# EthD minibinder: the helical face and the proline loop

The target surface covered here is a run of helix with many small and greasy residues, a loop rich in glycine and proline beside it, and a strand edge next to an acidic residue. It belongs to the ethyl tert-butyl ether degradation protein EthD from Sphingomonadales. The binder is an 88-residue minibinder that lays two of its helices, helix 2 and helix 3, across this surface. Structures and binding outcomes alike are computed from models, and none has been tested by experiment.

Target sequence: MAKLIVYYPRHEGHKFDRDYYKGTHMDVVNDAWGPHGLTGADVSWPYDDSQPFACLVALNFGSQDEIDAALGSPGTPGVLADVARFTDIEPAIYRTA

Starting design: NVEEIIERALERFARRFERYDERVRRIAEDWAEAIRRWLQRFFREAMRENRGGEEEEEEIERQIMRIFRLFFRIFENFLRNRARRRRQ

Here is the predicted structure of the unmutated complex.
């Protein structure tokens, strides 16, 4: 089991549309990466305003090879471009074992 | 204009990975083609629905630049992990 963690470091005055993220953006992600082993997404919201991220999601895959296939797939540009529709934060990634 | 911005950015994306092996270049070209189609559709619809104006075009350009910066970062991560596996 491997996770691709995507997190959104907050900045002063940032925007993050939670409803769009949970709905439409997750649909985009599932459509693009479901064929490459994506089995689930565990979204975490900050406990309070002192936390460093506006959002953190753990995207569950079966292996590192599946994460690589997903990231290198033709669907990935659409996932990345959709980010502009819900936030002005530039996401970062963290790969877990 | 928006289309020129998109094409210029796509050209830079493809040229950045030009020195890599054929498989990497093919993947980069496939990404560039997918990015082109997505951006042209997305921004064509946005521009037709908008009132138009320099402020809106500037925001669209900033969004395109942000999207390409993210593409570079993700693609480089993919290449880095690919290289690590080759050494194993």
């Amino acid at each position: 089991m491997a996770k691709l963690i995507v997190y959104y470091p907050r900045h002063e005055g940032h925007k993050f549309d939670r409803d769009y993220y949970k709905g439409t953006h997750m649909d985009v992600v599932n459509d693009a990466w479901g064929p490459h082993g994506l089995t689930g997404a565990d979204v975490s919201w900050p406990y309070d305003d002192s936390q460093p991220f506006a959002c953190l999601v753990a995207l569950n895959f079966g292996s590192q090879d599946e994460i690589d296939a997903a990231l290198g797939s033709p669907g990935t540009p659409g996932v990345l471009a959709d980010v502009a529709r819900f936030t002005d934060i530039e996401p970062a990634i963290y790969r877990t074992a | 204009n928006v289309e020129e911005i998109i094409e210029r950015a796509l050209e830079r994306f493809a040229r950045r990975f030009e020195r890599y092996d054929e498989r990497v270049r093919r993947i980069a070209e496939d990404w560039a083609e997918a990015i082109r189609r997505w951006l042209q559709r997305f921004f064509r619809e946005a521009m037709r629905e908008n009132r138009g104006g320099e402020e809106e075009e500037e925001e669209i350009e900033r969004q395109i630049m942000r999207i390409f910066r993210l593409f570079f970062r993700i693609f480089e991560n993919f290449l880095r992990n690919r290289a690590r596996r080759r050494r194993q």

## The surface and the starting contacts

On the target, G72, S73, P74, T76 and P77 form the turn between two helices. L80 and A81 continue the apolar surface, D65 and D68 supply negative charge, and E90, P91 and I93 line the far edge. Binder helix 2 brings W31, A34, I35 and W38 to the turn and the helix after it. Binder helix 3 brings I67, L70, F71, I74 and F78 to the greasy centre, with R69 and R73 near target E90 and R85 near the two aspartates. Both chains have an R85, so the owner is always named below.

Each mutant is compared with the reference, the best design so far. The starting design is the first reference.

## Helix 3 along the apolar centre and the R95 edge

The first mutation is I67L. In the starting design, binder I67 rests against target A81. Predicted affinity rises by a large margin, and I67L becomes part of the reference. L67 keeps the A81 contact, while binder A34 gains P74, N81 gains R95 and R85 gains D65. Isoleucine and leucine are equally greasy and equal in size, so the likely difference is shape: leucine branches farther from the backbone and may settle better here.

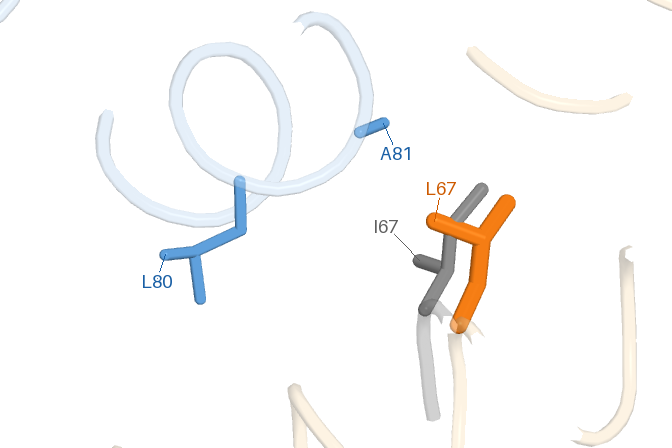
Close-up of I67L near target L80 and A81, with the old side chain in gray, the new one in orange and the target residues in blue. Here and below, any dashes link polar atoms that lie close in one sampled model; the text counts only contacts that most of the models share.

Next comes F78L, farther along helix 3. In the reference, F78 lies against target D68, L71 and G72. The mutant is predicted to bind more weakly, a plain loss, so F78 stays. L78 still meets D68 and L71 but no longer G72, and binder W31 also loses its contact with G72. Leucine is smaller than phenylalanine and has no ring, which probably leaves this spot less well covered.

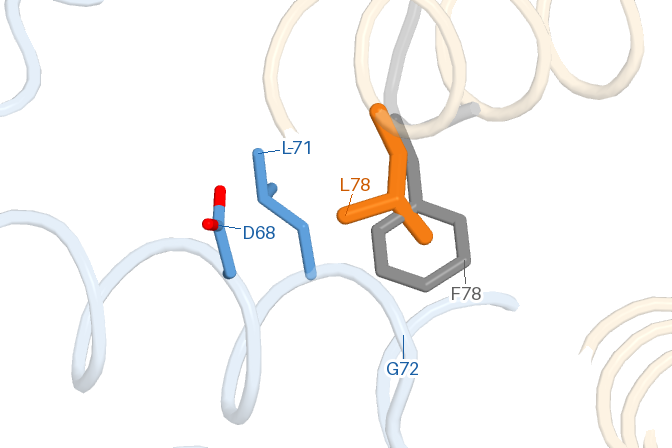
Close-up of F78L beside target D68, L71 and G72.

N81V replaces a polar residue near the end of the interface, where N81 touches target R95. The modelled interface improves plainly, and N81V joins I67L in the reference. The contacts do not explain this gain: V81 has only marginal contact with D68 and R95, W31 again loses G72, and binder R85 loses its packing against D65.

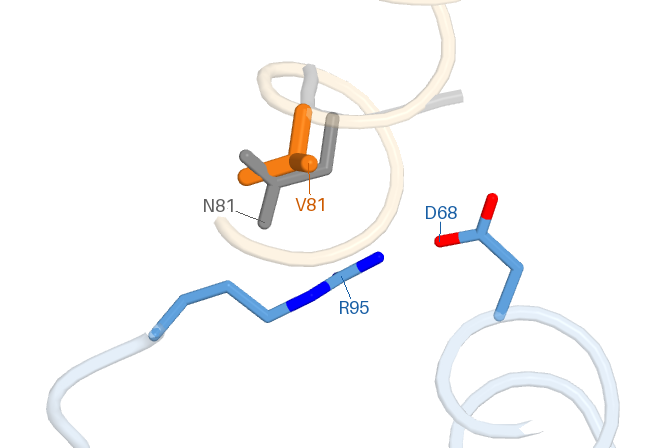
Close-up of N81V near target D68 and R95.

## Helix 2 over the glycine-proline turn

W31Y changes the large aromatic residue at the turn. In the reference, the W31 side chain hydrogen-bonds to the backbone of target G72 and S73 and lies against T76, P77 and L80. Computed binding goes down sharply, and W31 is kept. Y31 hydrogen-bonds to the backbone of L71 instead and touches G72, but its contacts with T76, P77 and L80 are gone. W38 picks up P77 and G78, and I74 picks up L71, while I27 loses G72 and F78 loses L71. Tyrosine is smaller than tryptophan, and a hydrogen bond of its own does not seem to make up for the lost coverage.

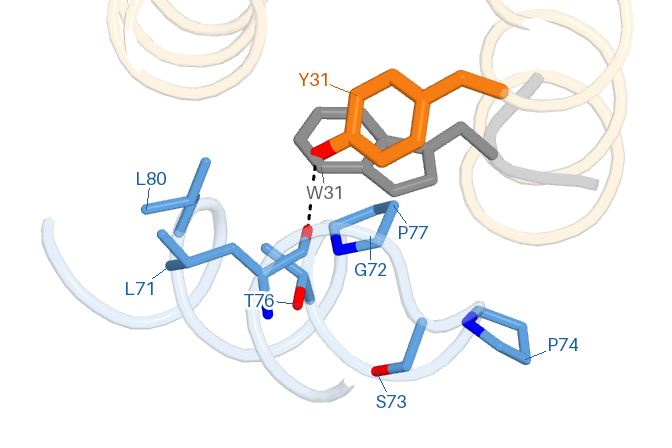
Close-up of W31Y at the target turn, with L71, G72, S73, P74, T76, P77 and L80 drawn.

R41Q removes a positive charge from helix 2 at a position with no steady target contact. Predicted affinity is essentially unchanged, and the reference keeps R41. Q41 has no steady contact either, which fits a residue with little direct part in the interface.

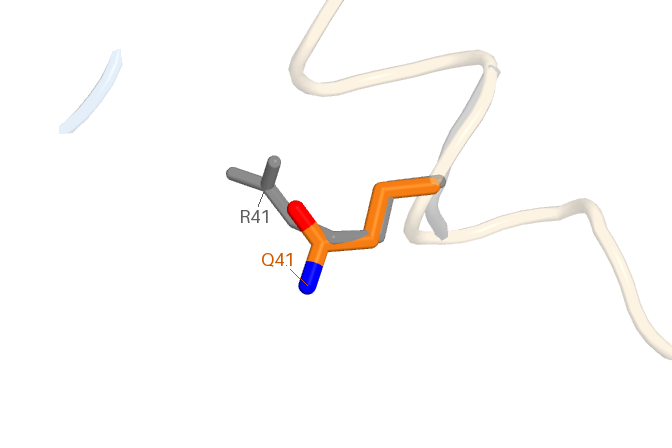
Close-up of R41Q, where no target residue is close enough to be drawn.

W38D puts a small acidic residue in place of a tryptophan that covers target A81. The mutant is predicted to bind far more weakly, so W38 remains. D38 loses A81 and makes only a slight contact with G78. A short, charged side chain is probably a poor replacement for a broad, greasy one on this apolar patch.

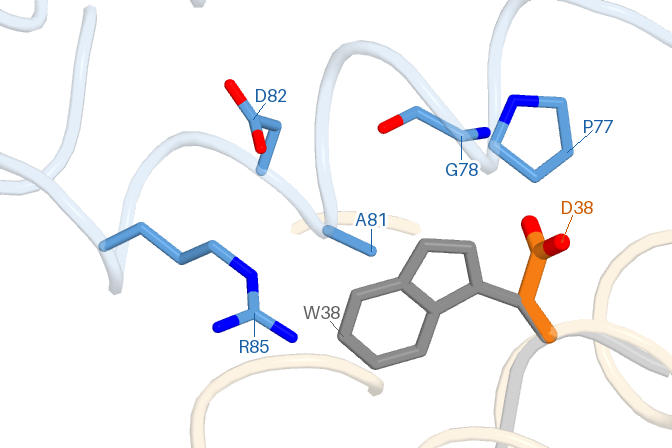
Close-up of W38D near target P77, G78, A81, D82 and R85.

A34G trims a methyl group from the residue that sits against target P74 and P77. The modelled interface deteriorates plainly, and A34 stays. G34 has only faint contact with the two prolines. Nearby, D30 gains P74, and W31 gains packing against L71 while moving a hydrogen bond from the backbone of G72 to that of L71. Losing the methyl group probably removes a small but useful apolar contact.

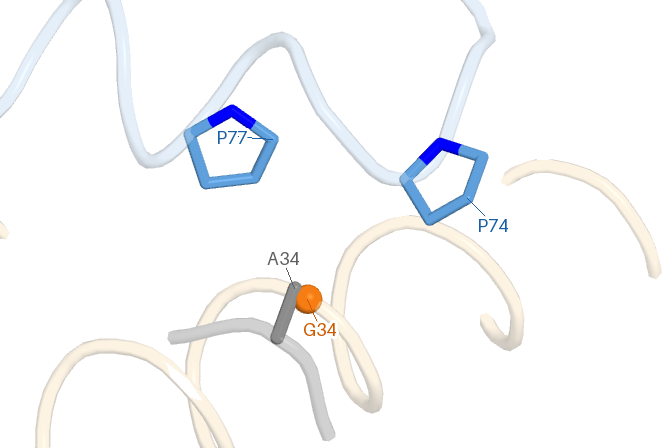
Close-up of A34G against target P74 and P77.

## Charged positions on both helices

R69V takes away a positive charge near target E90. R69 forms a salt bridge with E90 in the starting design, but in the current reference the contact is marginal. Computed binding holds level, and R69 is retained. V69 has no steady target contact, L70 loses E90, and binder E45 gains a salt bridge with target R85. With so little contact to lose, the charge at 69 probably matters little in this setting.

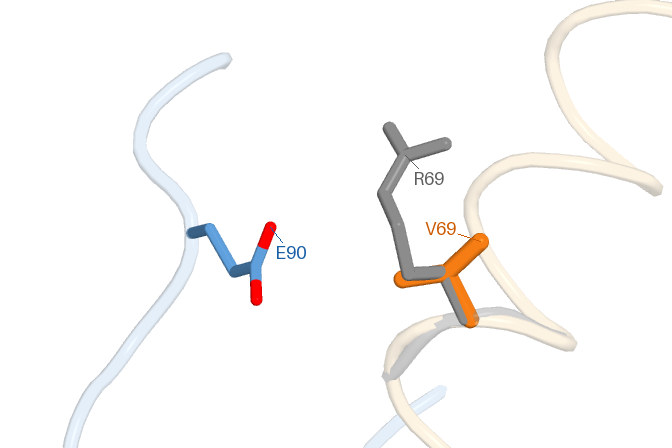
Close-up of R69V near target E90.

V24I enlarges a greasy residue of helix 2 that has no steady target contact. Predicted affinity does not move noticeably, and V24 is kept. I24 makes no steady contact either, so the added bulk appears to have no direct effect on the interface.

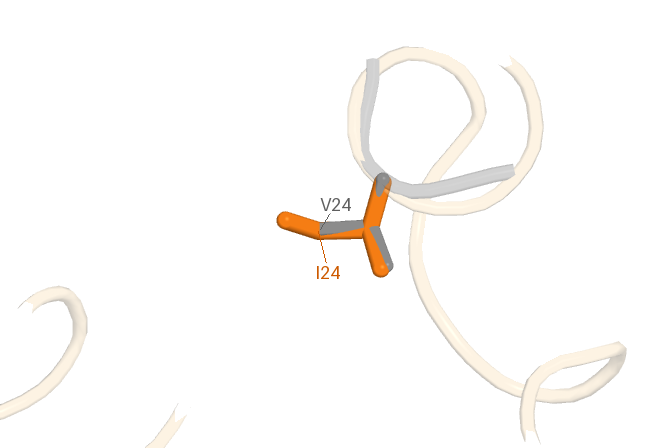
Close-up of V24I, where no target residue is close enough to be drawn.

R85K keeps the positive charge at binder position 85. In the reference, R85 forms salt bridges with target D65 and D68 and lies against Q64, although it is also close to the like-charged target R95. The mutant is predicted to bind more weakly, a plain drop, and R85 stays. K85 keeps both salt bridges but loses Q64. W31 gains G72, while L70 loses E90 and F78 loses L71. Charge alone therefore seems insufficient; arginine's larger head group may offer more contact here.

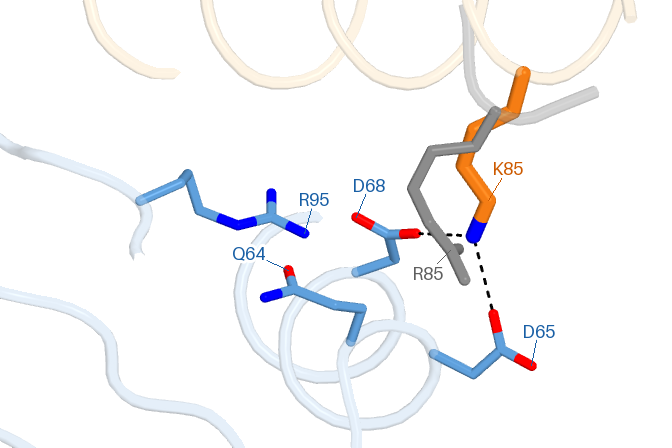
Close-up of R85K near target Q64, D65, D68 and R95.

## Helix 3 revisited, from G72 to E90

F78S returns to the phenylalanine that meets target D68, L71 and G72, this time with a small polar residue. Predicted affinity falls heavily, and F78 is kept. S78 touches only L71. W31 gains G72, and N77 gains hydrogen bonds to target R95 from both its backbone and its side chain, but I27 loses G72, A34 loses P74 and L67 loses A81. Serine is probably too small and too polar to fill the place of an aromatic ring.

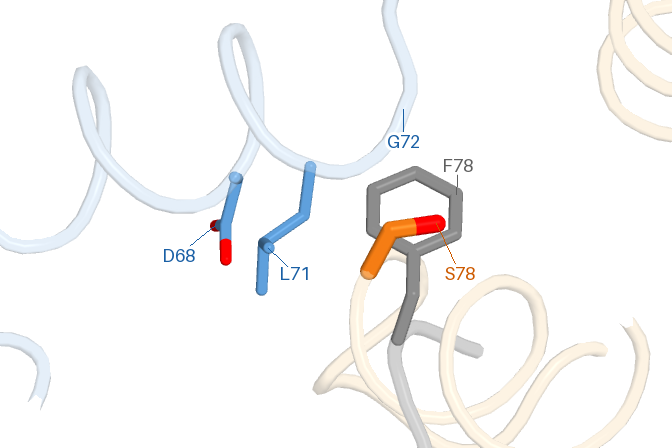
Close-up of F78S beside target D68, L71 and G72.

R73K swaps one positive residue for another. R73 forms a salt bridge with target E90, packs against it, and hydrogen-bonds to the backbone of P91. Computed binding is about the same, and the reference keeps R73. K73 retains the salt bridge and the hydrogen bond and exchanges its packing on E90 for A92, while L70 loses E90. The shared positive charge is the likely reason the two are close to interchangeable.

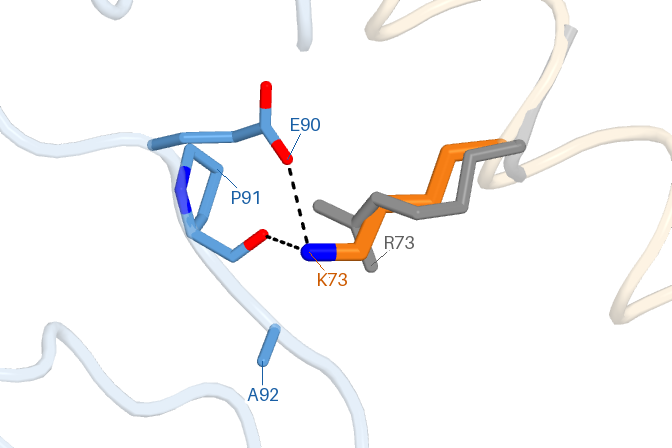
Close-up of R73K near target E90, P91 and A92.

L70F puts a ring where L70 rests against target L80, E90 and P91. The modelled interface worsens plainly, and L70 stays. F70 keeps all three contacts and adds V83, so the contacts do not explain the loss. The larger side chain may simply fit less comfortably.

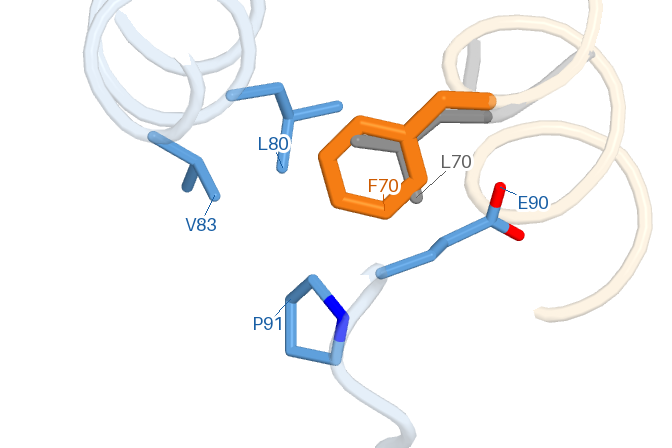
Close-up of L70F near target L80, V83, E90 and P91.

L67V tests position 67 again, where L67 now covers target A81. Predicted affinity drops by a large margin, and L67 is kept. The model does not settle on a reliable placement for this mutant, so its contacts cannot be read. Valine is shorter than leucine and branches close to the backbone, as isoleucine does, which may suit this position poorly.

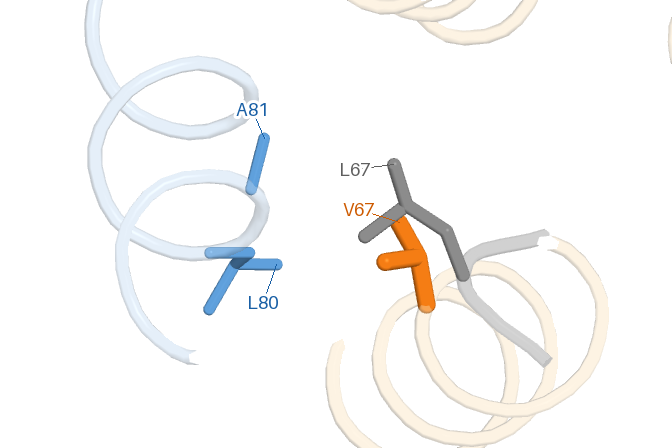
Close-up of L67V near target L80 and A81.

## The turn and the strand edge

W31N replaces the tryptophan that bonds to the backbone of target G72 and S73 and covers T76, P77 and L80. The mutant is predicted to bind far more weakly, and W31 remains. Again the model gives no dependable placement, so no new contacts can be described. Asparagine is polar and much smaller, and probably cannot cover this apolar turn.

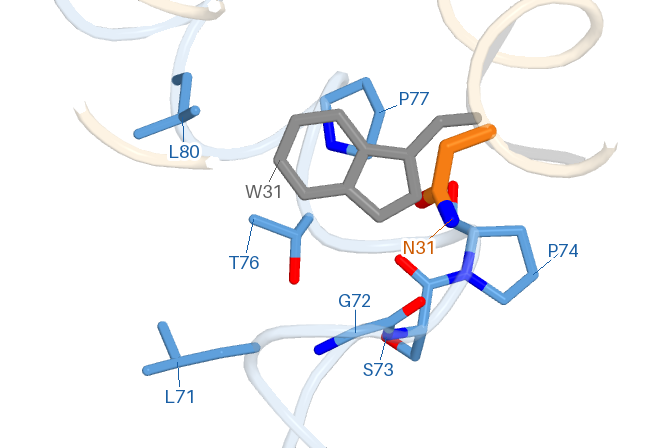
W31N laid onto the earlier design's pose, with target L71, G72, S73, P74, T76, P77 and L80 drawn.

W31F keeps a ring at the same position but gives up the side chain's ability to hydrogen-bond. Computed binding goes down steeply, and W31 is retained. F31 touches G72 and T76 but loses P77, L80 and both backbone hydrogen bonds. W38 gains P77 and G78, and R66 gains a hydrogen bond to the backbone of I89, while I27 loses G72, R73 loses its packing on E90 and F78 loses L71. An aromatic ring alone seems not to be enough; tryptophan's greater size probably counts as well.

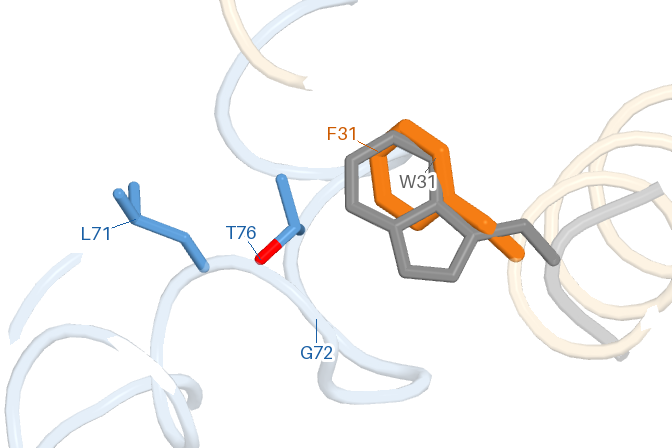
W31F in its new pose with the old binder laid onto it, beside target L71, G72 and T76.

N77I puts a greasy, branched residue where N77 lies against target I93. The mutant is predicted to bind more weakly, a plain loss, and N77 stays. I77 has no steady target contact; W31 gains G72, and R73 loses its packing on E90. Apolar character alone evidently does not secure contact with I93, and the lost contact may account for the fall.

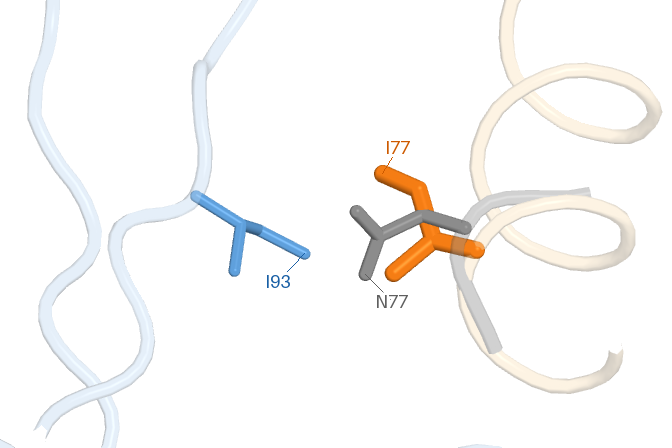
Close-up of N77I near target I93.

The best design is therefore the starting sequence with I67L/N81V, and its predicted binding is far stronger than that of the start.

Final design: NVEEIIERALERFARRFERYDERVRRIAEDWAEAIRRWLQRFFREAMRENRGGEEEEEEIERQIMRLFRLFFRIFENFLRVRARRRRQ

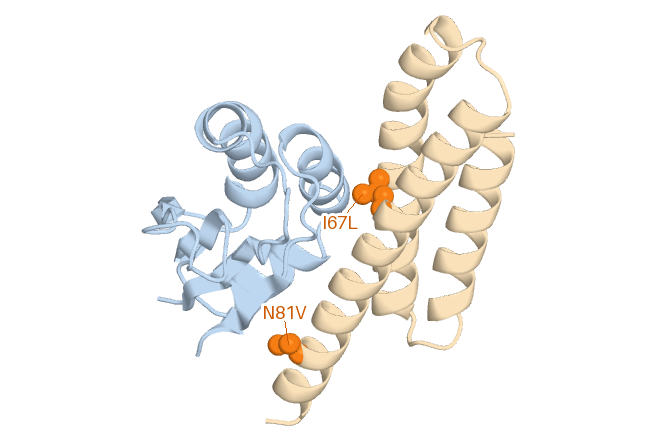
The whole final complex, with the target in pale blue, the binder in pale orange and the side chains that differ from the start as orange spheres.

## What this target wants from a binder

The predictions favor a broad aromatic anchor at the glycine-proline turn. Binder W31 is the clearest case: tyrosine, phenylalanine and asparagine all fall far short, so both size and hydrogen bonding to the target backbone seem useful. Beside it, A34 favors a small methyl group over none. W38 favors a large apolar side chain over aspartate, though no other greasy residue is tested there.

On helix 3, leucine is favored at 67 over isoleucine and valine, and at 70 over phenylalanine. Position 78 favors phenylalanine, with leucine a lesser substitute and serine a poor one. Near D65 and D68, arginine at binder position 85 is favored over lysine, even with target R95 close by. Near E90, either arginine or lysine serves at 73, while the charge at 69 appears dispensable. N77 is favored over isoleucine, and V81 over asparagine, for reasons the contacts leave open.

The predictions advise against shrinking the aromatic anchors, placing small polar or acidic residues on the apolar patch, and assuming that more bulk or more contacts always help.